The target is a translation elongation factor EFTu-like domain-containing protein, possibly a single domain of it.

Target sequence: MEEKIGEVTHYFGHIPAGIFKLAGTLKRGDKVHVKGATTDFTQEITSMQVDHKNVEEGKKGDEVGVEIDQKVRDGDEVFLVTQ

Starting antibody Fv, with heavy (HC) and light (LC) chains each numbered sequentially: VH: DVQLQESGPSLVKPSQTLSLTCSVTGDSIADDDYSWIRKFPGNRLEYMGYVDLEGDTNYNPSLKSRISITRDTSKNQYYLDLNSVTTEDTATYYCANLAQGYWGQGTLVTVSA VL: DIVLTQSPATLSVTPGNSVSLSCRASQSIERRLHWYQQKSHESPRLLIKFANKLQSGIPSRFSGSGSGTDFTLSINSVETEDFGMYFCQQSQQLPLTFGGGTKLEIK

Here is the predicted structure of the unmutated complex.
């Protein structure tokens, strides 16, 4: 079961990391599915930052920095995977 | 499959500019960061710089005044220019996508009079 | 610059035995530490990202651990194809930096 909870707004390939603009709640340990024209993968969120500070939870409206398993593009959709 | 291939001269004279090309297939260089890395005699690796997906660059400060990385997205190639070389610039030069683990085969460039 | 110090410089091992390679960072890099293997006349091969994420196609005898400043690459039951150079690399801070390497060789 998947619910859209955000989208990618920036990619830092040298880390690598992405910035997700959240439309829902995301917690450390959650599994996400990132989908776009060239993007399709799932990963666990093991690191999350807001304003360069580690957080356990990101809320609607936050821009969260996350370490990513594969490259992403601006506009890719982020889905929360439950079960 | 993503493949990277370095090309350019193997011998450059001191004070000249070392110029290399990386040709990329299997991925668009407009979609990720692409780097130049060099390996000196004695197995020391040095990050030189990258060009990002927007075309902006980051350079190792140790090379700041001498390095230029550019790209041509229509050819899917990016380039290294290293000015005013000395014999200490003798190394194997690699192009790479570090985060995804794709590297070229490397090209040895010798700087000698 | 963040300095990565790898030890030992050379590690001699009989195939079948297990080894651990060390990488120490001069300041915390969280888990933004990556491991590469480089055999003679080959390009570096990415083994592990983010301290412990084994990459696709890499044998499960390789594993990584650590966070902050102290990191370990472990090889369980070394095989003959494992001999070569091993480098750690950090992505916490620009410029990106590599460790000096550990040479794994047959005893």
């Amino acid at each position: 079961m998947e619910e859209k909870i955000g989208e990618v707004t920036h990619y830092f390939g040298h880390i690598p990391a992405g910035i997700f603009k959240l439309a829902g709640t995301l917690k450390r340990g959650d599994k996400v599915h990132v989908k776009g024209a060239t993007t399709d993968f799932t990963q666990e969120i093991t690191s999350m930052q807001v304003d360069h500070k580690n957080v356990e939870e990101g809320k609607k409206g936050d821009e969260v920095g996350v370490e990513i398993d594969q490259k992403v593009r601006d506009g890719d959709e982020v889905f929360l995977v439950t079960q | 499959d993503v493949q990277l291939q370095e090309s350019g001269p193997s011998l450059v004279k001191p004070s000249q500019t070392l110029s290399l090309t990386c040709s990329v297939t299997g991925d668009s260089i407009a979609d990720d960061d692409y780097s130049w890395i060099r390996k000196f005699p004695g197995n020391r690796l040095e990050y030189m710089g990258y060009v990002d997906l927007e075309g902006d660059t980051n350079y190792n400060p140790s090379l700041k005044s001498r390095i230029s990385i550019t790209r041509d997205t229509s050819k899917n190639q990016y380039y290294l220019d290293l000015n005013s070389v000395t014999t200490e610039d003798t190394a194997t030069y690699y192009c790479a996508n570090l985060a995804q683990g794709y590297w070229g085969q490397g090209t040895l460039v010798t700087v000698s009079a | 610059d963040i300095v990565l110090t790898q030890s030992p410089a050379t590690l001699s091992v009989t195939p079948g035995n297990s080894v651990s390679l060390s990488c120490r960072a001069s300041q915390s890099i969280e888990r933004r530490l990556h491991w590469y293997q480089q055999k003679s006349h080959e390009s570096p091969r990415l083994l592990i990202k983010f301290a412990n994420k084994l990459q696709s196609g890499i044998p499960s005898r390789f594993s990584g651990s650590g966070s902050g400043t102290d990191f370990t690459l472990s090889i369980n039951s070394v095989e003959t194809e494992d001999f070569g150079m091993y480098f750690c690399q950090q992505s916490q801070q620009l410029p990106l930096t590599f460790g000096g390497g550990t040479k794994l060789e047959i005893k």

All structures and binding effects described here are computed predictions, not measurements.

## Variant 1: LC R32E

With the starting design as the reference, LC R32E is classified as affinity-reducing in the prediction. LC Arg32, in CDR-L1, rests against target Ile15 and forms a salt bridge with target Glu67. Glutamate hardly reaches Ile15 and brings negative charge toward an acidic residue. LC Arg31 and LC Lys53 pair with Glu67 instead, apparently without making up the loss.

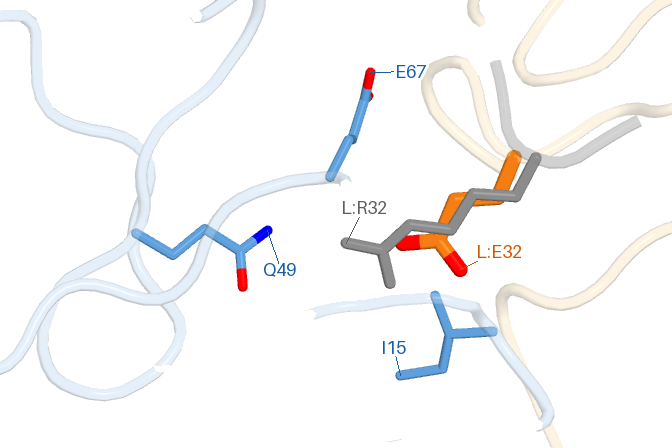
LC R32E near target Ile15, Gln49 and Glu67, with the old side chain gray, the new one orange and target residues blue. These views use one predicted model apiece and draw its polar contacts as dashes; the discussion ignores those that don't recur across predictions.

## Variant 2: LC F50P

Consider LC F50P, which is predicted to worsen binding. In CDR-L2, LC Phe50 lies across target Ile15, Pro16 and Glu67, whereas proline only grazes Glu67. The hydrogen bond from LC Lys49 to the backbone of target Asp69 also disappears. Proline is probably too small to cover this largely nonpolar patch.

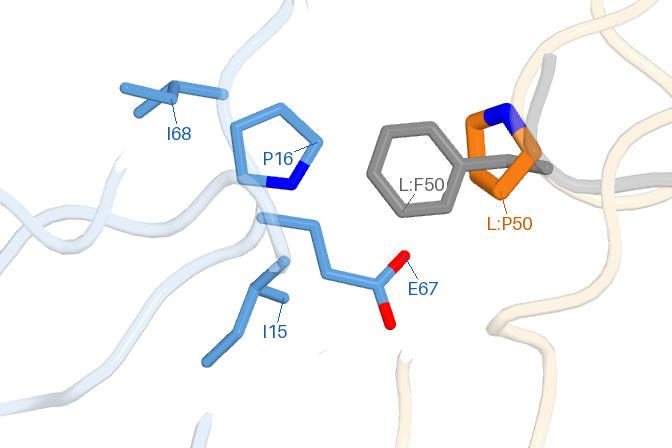
LC F50P with target Ile15, Pro16, Glu67 and Ile68.

## Variant 3: HC E54I and LC L96Y

With HC E54I and LC L96Y introduced, predicted affinity falls. In CDR-H2, HC Glu54 brushes target His10, while isoleucine makes no lasting contact. In CDR-L3, tyrosine turns the faint contact of LC Leu96 with target His14 into packing and a hydrogen bond, but LC Leu94 loses its own contact with that histidine. LC Arg31 also gains bonds to target Thr46 and Glu67. These contacts do not readily explain the decline.

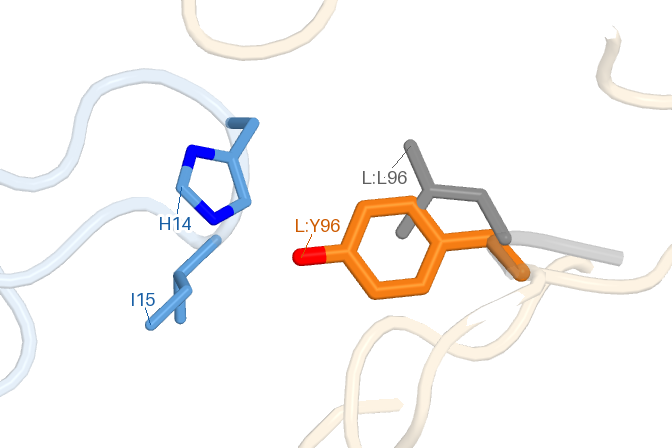
LC L96Y with target His14 and Ile15.

## Variant 4: HC D27Q and LC H34L

The pair HC D27Q and LC H34L is classified as strongly affinity-reducing in the prediction. In the reference, HC Asp27 in CDR-H1 forms a salt bridge with target Lys71, and LC His34 in CDR-L1 lightly touches target Ile15. The variant cannot be placed reliably on the target, so its contacts are unknown. Either the lost charge or the lost polar ring could be responsible.

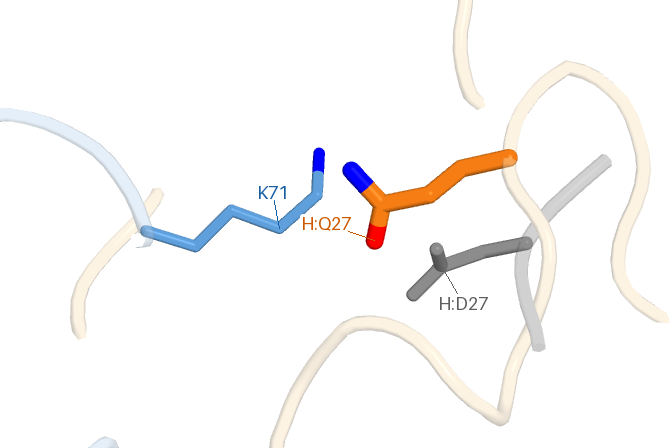
HC D27Q with target Lys71.

## Variant 5: HC D31Y and HC E54K

Consider HC D31Y with HC E54K, which together are expected to improve binding. In CDR-H1, tyrosine gives up the salt bridge from HC Asp31 to target Arg73 but still lies against that arginine, a partner well suited to an aromatic ring. HC Lys54 has no persistent contact, where glutamate grazed target His10. Ring packing or the removal of negative charge may help, though the contacts do not settle it. Both substitutions enter the reference.

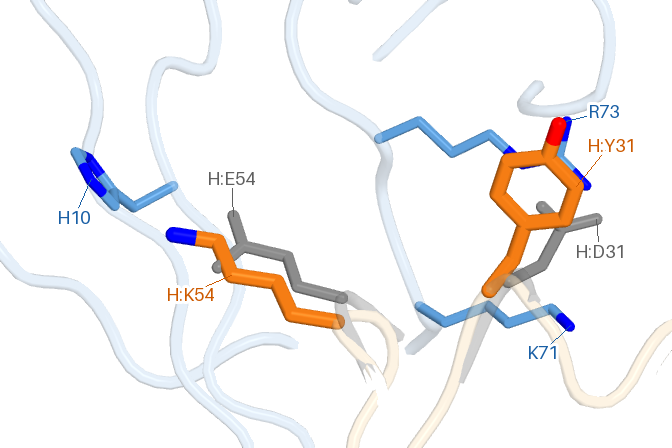
HC D31Y and HC E54K with target His10, Lys71 and Arg73.

## Variant 6: HC L53Y and LC R32K

With HC L53Y and LC R32K introduced, predicted affinity holds about steady. HC Leu53, in CDR-H2, scarcely meets target Tyr11. Tyrosine sits against target His10, Tyr11 and Asp74, hydrogen-bonding to His10, Asp74 and the Tyr11 backbone. Meanwhile, LC Lys32 keeps the contact with target Ile15 but loses arginine's salt bridge to Glu67. A gain and a loss may be cancelling, and neither substitution is kept here.

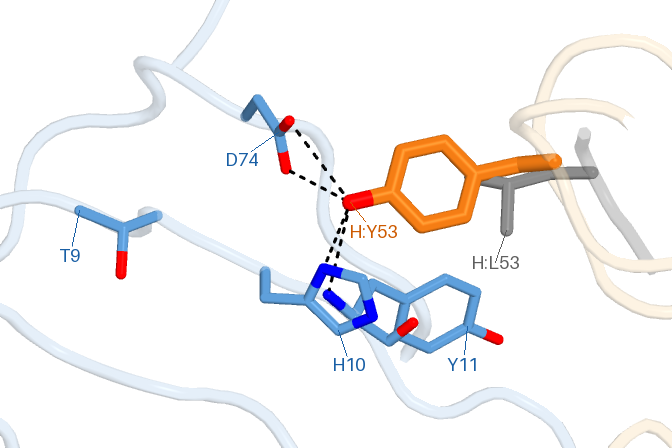
HC L53Y with target Thr9, His10, Tyr11 and Asp74.

## Variant 7: HC D32S and HC D33E

The prediction classes HC D32S with HC D33E as affinity-reducing. In CDR-H1, HC Asp32 hydrogen-bonds to target Tyr11 and contacts Lys71, while serine retains only a slight touch on Lys71. HC Glu33 preserves aspartate's bonds to the backbone of target Gly13 and His14 and adds one to the His14 side chain, but HC Tyr50 loses its bond to that histidine. The longer acid seems merely to exchange contacts while the serine gives them up, although neither is tested alone.

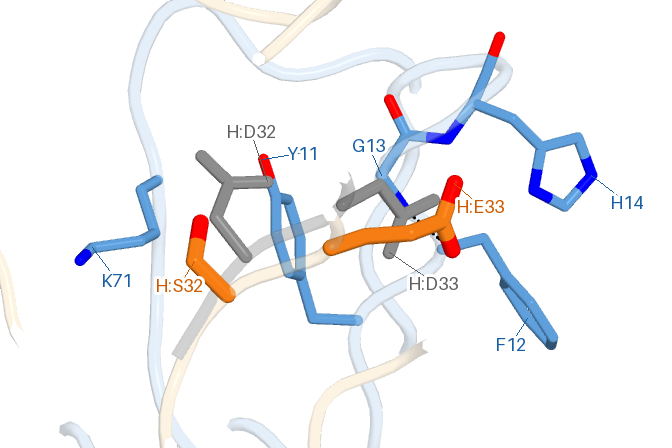
HC D32S and HC D33E with target Tyr11, Gly13, His14 and Lys71.

## Variant 8: LC F50M

Consider LC F50M, which is modelled as weakening binding. Methionine covers the same target residues as phenylalanine: Ile15, Pro16 and Glu67. However, LC Arg32 cedes its Glu67 salt bridge to LC Arg31, and HC Asp32 loses its bond to target Tyr11, while HC Asp33 gains contact with target His14. A flat, rigid ring may support the surrounding interface better than a flexible hydrophobic chain.

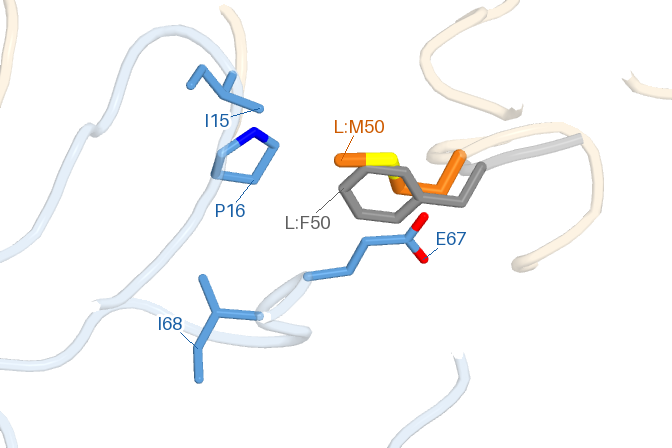
LC F50M with target Ile15, Pro16, Glu67 and Ile68.

## Variant 9: HC A99L and LC S91W

With HC A99L and LC S91W introduced, predicted affinity falls sharply. In the reference, HC Ala99 in CDR-H3 sits against target Pro16, and LC Ser91 in CDR-L3 contacts target Ile15 and hydrogen-bonds to its backbone. No dependable binding mode emerges for the variant. Both substitutions add bulk where small residues already meet the target, so crowding at one or both sites is plausible.

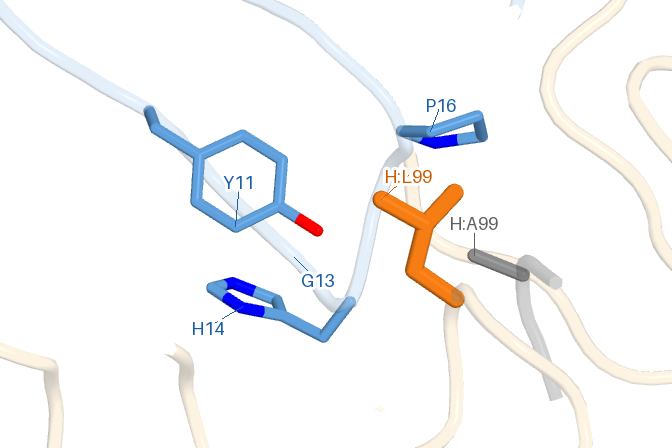
HC A99L with target Tyr11, Gly13, His14 and Pro16.

## Variant 10: HC Y31V and HC D33V

HC Y31V with HC D33V falls in the strongly affinity-reducing class by prediction. HC Val31 still touches target Arg73, as tyrosine does, and also meets Lys71. HC Val33 stays against target Gly13 but cannot make aspartate's hydrogen bonds to the Gly13 and His14 backbone. Leaving those polar groups without a partner is a likely cost, though the loss of the tyrosine ring may contribute.

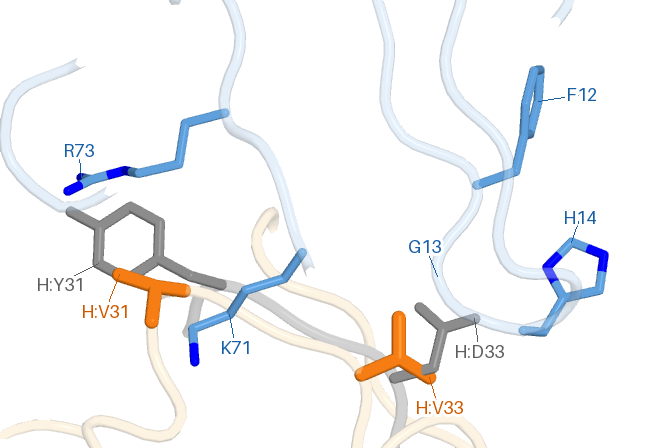
HC Y31V and HC D33V with target Gly13, His14, Lys71 and Arg73.

## Variant 11: HC L53Y

Consider HC L53Y alone, which is predicted to improve binding. Where leucine hardly engages target Tyr11, tyrosine again packs and hydrogen-bonds across target His10, Tyr11 and Asp74. A ring carrying a hydroxyl suits this partly aromatic, partly polar surface. HC Asp32 gains a salt bridge to target Lys71, and HC Lys54 and LC Leu96 settle against target His10 and His14, respectively, although HC Asp33 loses its bond to the His14 backbone.

This substitution joins the reference. The result also implies that LC R32K offsets its benefit in variant 6.

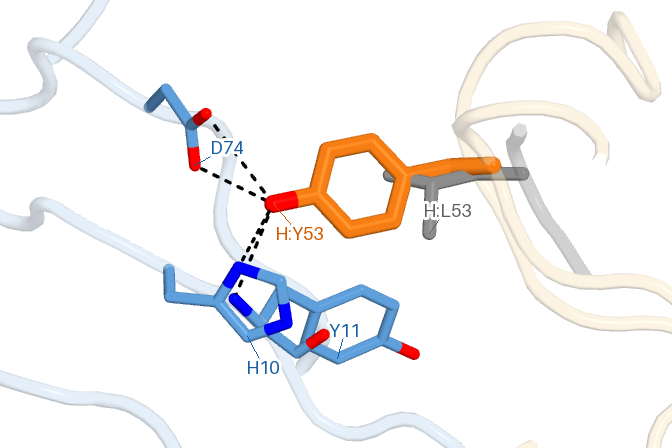
HC L53Y with target His10, Tyr11 and Asp74.

## Variant 12: HC L98I and LC E30D

With HC L98I and LC E30D introduced, computed affinity declines. In CDR-H3, isoleucine grazes target His14, where HC Leu98 has no regular contact. In CDR-L1, the shorter aspartate loses the hydrogen bond that LC Glu30 now makes to target Asn54, yet remains near the like charge of target Glu67. HC Asp33 gains bonds to His14 while HC Tyr50 loses one. Either the lost reach or this rearrangement could explain the result.

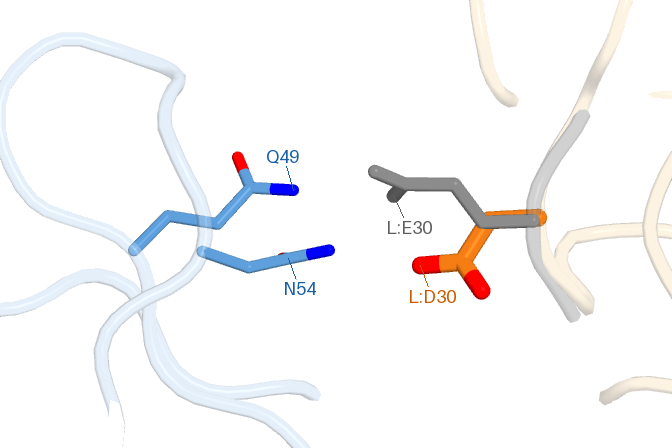
LC E30D with target Gln49 and Asn54.

## Variant 13: HC Y31D and HC Y53P

The predicted classification for HC Y31D with HC Y53P is affinity-reducing. Aspartate at HC position 31 restores the salt bridge to target Arg73. Proline at HC position 53 replaces tyrosine's network on target His10, Tyr11 and Asp74 with a faint touch on Tyr11, and the salt bridge from HC Asp32 to target Lys71 also goes. Given variant 11, losing HC Tyr53 probably accounts for at least part of the drop.

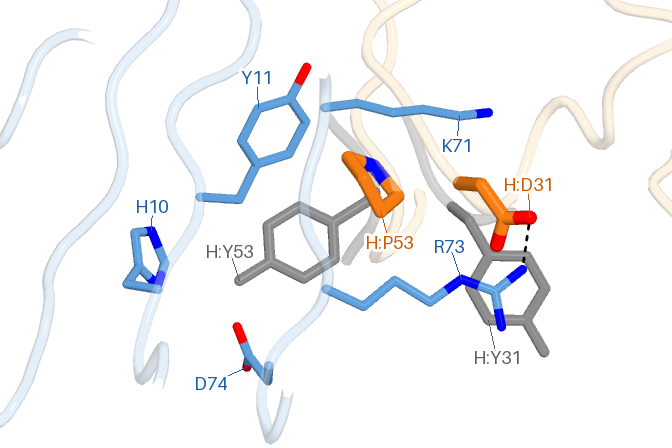
HC Y31D and HC Y53P with target His10, Tyr11, Lys71, Arg73 and Asp74.

## Variant 14: HC D56G and HC Q100W

Consider HC D56G with HC Q100W, a pair expected to strengthen binding. In CDR-H3, HC Gln100 only skims target Tyr11, Gln70 and Lys71. Tryptophan hydrogen-bonds to Tyr11 and spreads over target Pro16 and the stretch from Ile68 to Lys71, where its broad indole seems to fill unused space. HC position 56, in CDR-H2, has no sustained contact before or after. Tryptophan is therefore the likelier contributor, although an indirect effect of glycine remains possible. Both substitutions are carried forward.

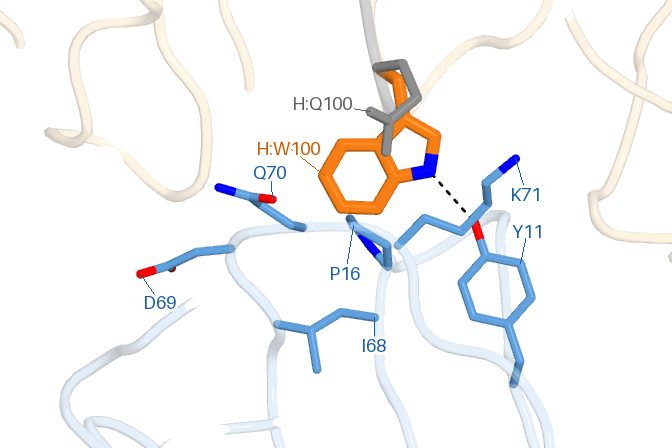
HC Q100W with target Tyr11, Pro16, Ile68, Asp69, Gln70 and Lys71.

## Variant 15: HC D32W and HC D33H

With HC D32W and HC D33H introduced, predicted affinity drops steeply. The aspartates' bonds to target Tyr11, Lys71 and the Gly13 backbone vanish, and the antibody adopts a different pose. HC Trp32 lies against target Ser47 to Gln49 and Gly65 to Glu67, while HC His33 meets target Ile15, Pro16 and Glu67. These new contacts belong to a less favorable arrangement, suggesting that the original site does not accommodate this bulky pair in place of the acids.

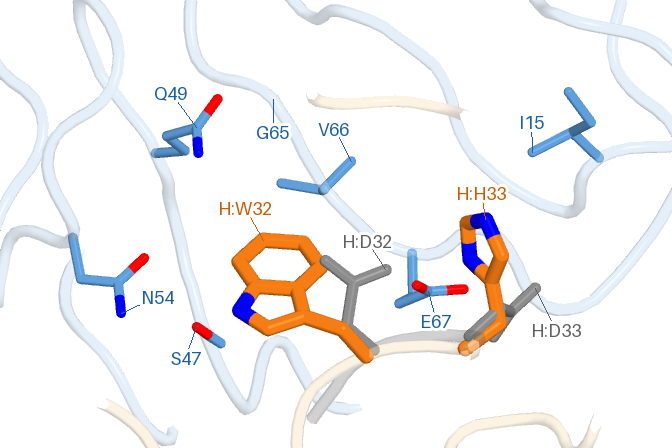
HC D32W and HC D33H with target Ile15, Ser47, Gln49 and Glu67, the old binder laid onto the new pose.

## Variant 16: HC W100E and LC F50Y

HC W100E with LC F50Y is classified as affinity-reducing in the prediction. Glutamate gives up tryptophan's broad packing and its bond to target Tyr11, keeping only marginal contact with Lys71. LC Tyr50 retains phenylalanine's contacts and adds a hydrogen bond to the backbone of target Pro16, while LC Lys53 replaces LC Arg32 as the partner of target Glu67. Losing the indole is the likelier cost, but the effect of the tyrosine is unresolved.

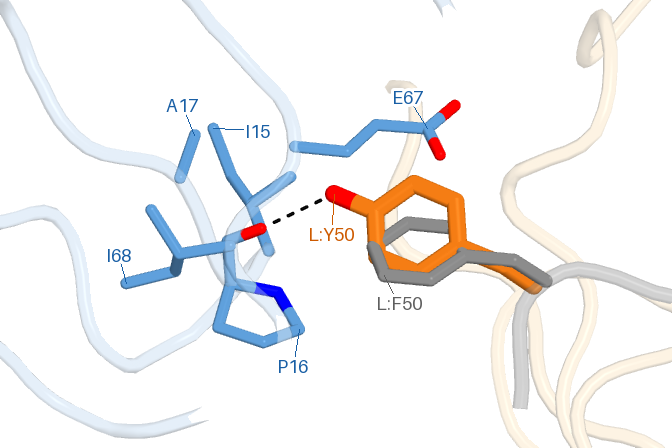
LC F50Y with target Ile15, Pro16, Ala17, Glu67 and Ile68.

## Final design

The best design is variant 14, which carries HC D31Y, L53Y, E54K, D56G and Q100W with an unchanged LC. Its interface is modelled with confidence, and it is predicted to bind far better than the starting design.

Final sequence: VH: DVQLQESGPSLVKPSQTLSLTCSVTGDSIAYDDYSWIRKFPGNRLEYMGYVDYKGGTNYNPSLKSRISITRDTSKNQYYLDLNSVTTEDTATYYCANLAWGYWGQGTLVTVSA VL: DIVLTQSPATLSVTPGNSVSLSCRASQSIERRLHWYQQKSHESPRLLIKFANKLQSGIPSRFSGSGSGTDFTLSINSVETEDFGMYFCQQSQQLPLTFGGGTKLEIK

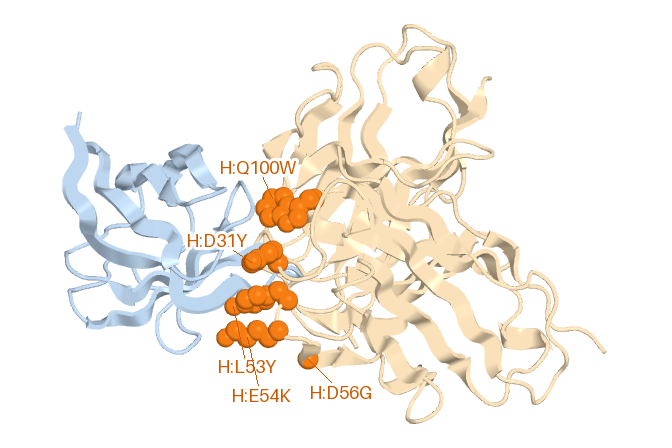
The whole final complex, with the target pale blue, the binder pale orange and side chains that differ from the start as orange spheres.

## What the predictions favor

The predictions favor aromatic side chains that combine packing with hydrogen bonding on either side of target Tyr11. HC Tyr53, facing target His10 and Asp74, is the only gain shown in isolation. HC Trp100, against target Pro16 and Ile68 to Lys71, is supported by paired substitutions. So are HC Tyr31 against target Arg73 and HC Lys54, which forms a salt bridge with target Asp74 in the final model.

Around target Ile15, Pro16 and Glu67, they favor phenylalanine at LC position 50 over proline or methionine, and arginine at LC position 32 over glutamate and, by inference, lysine.

The favored designs also keep HC Asp27 and HC Asp32 beside target Lys71, and HC Asp33 on the Gly13 backbone. HC Tyr50, LC Leu94 and LC Leu96 surround target His14, while the small HC Ala99 and LC Ser91 sit against target Pro16 and Ile15, with LC His34 bonding to the Ile15 backbone. The largest predicted losses accompany removing those aspartates or enlarging those small residues. All come from paired substitutions, so individual blame is uncertain, but these are the changes the predictions most favor avoiding.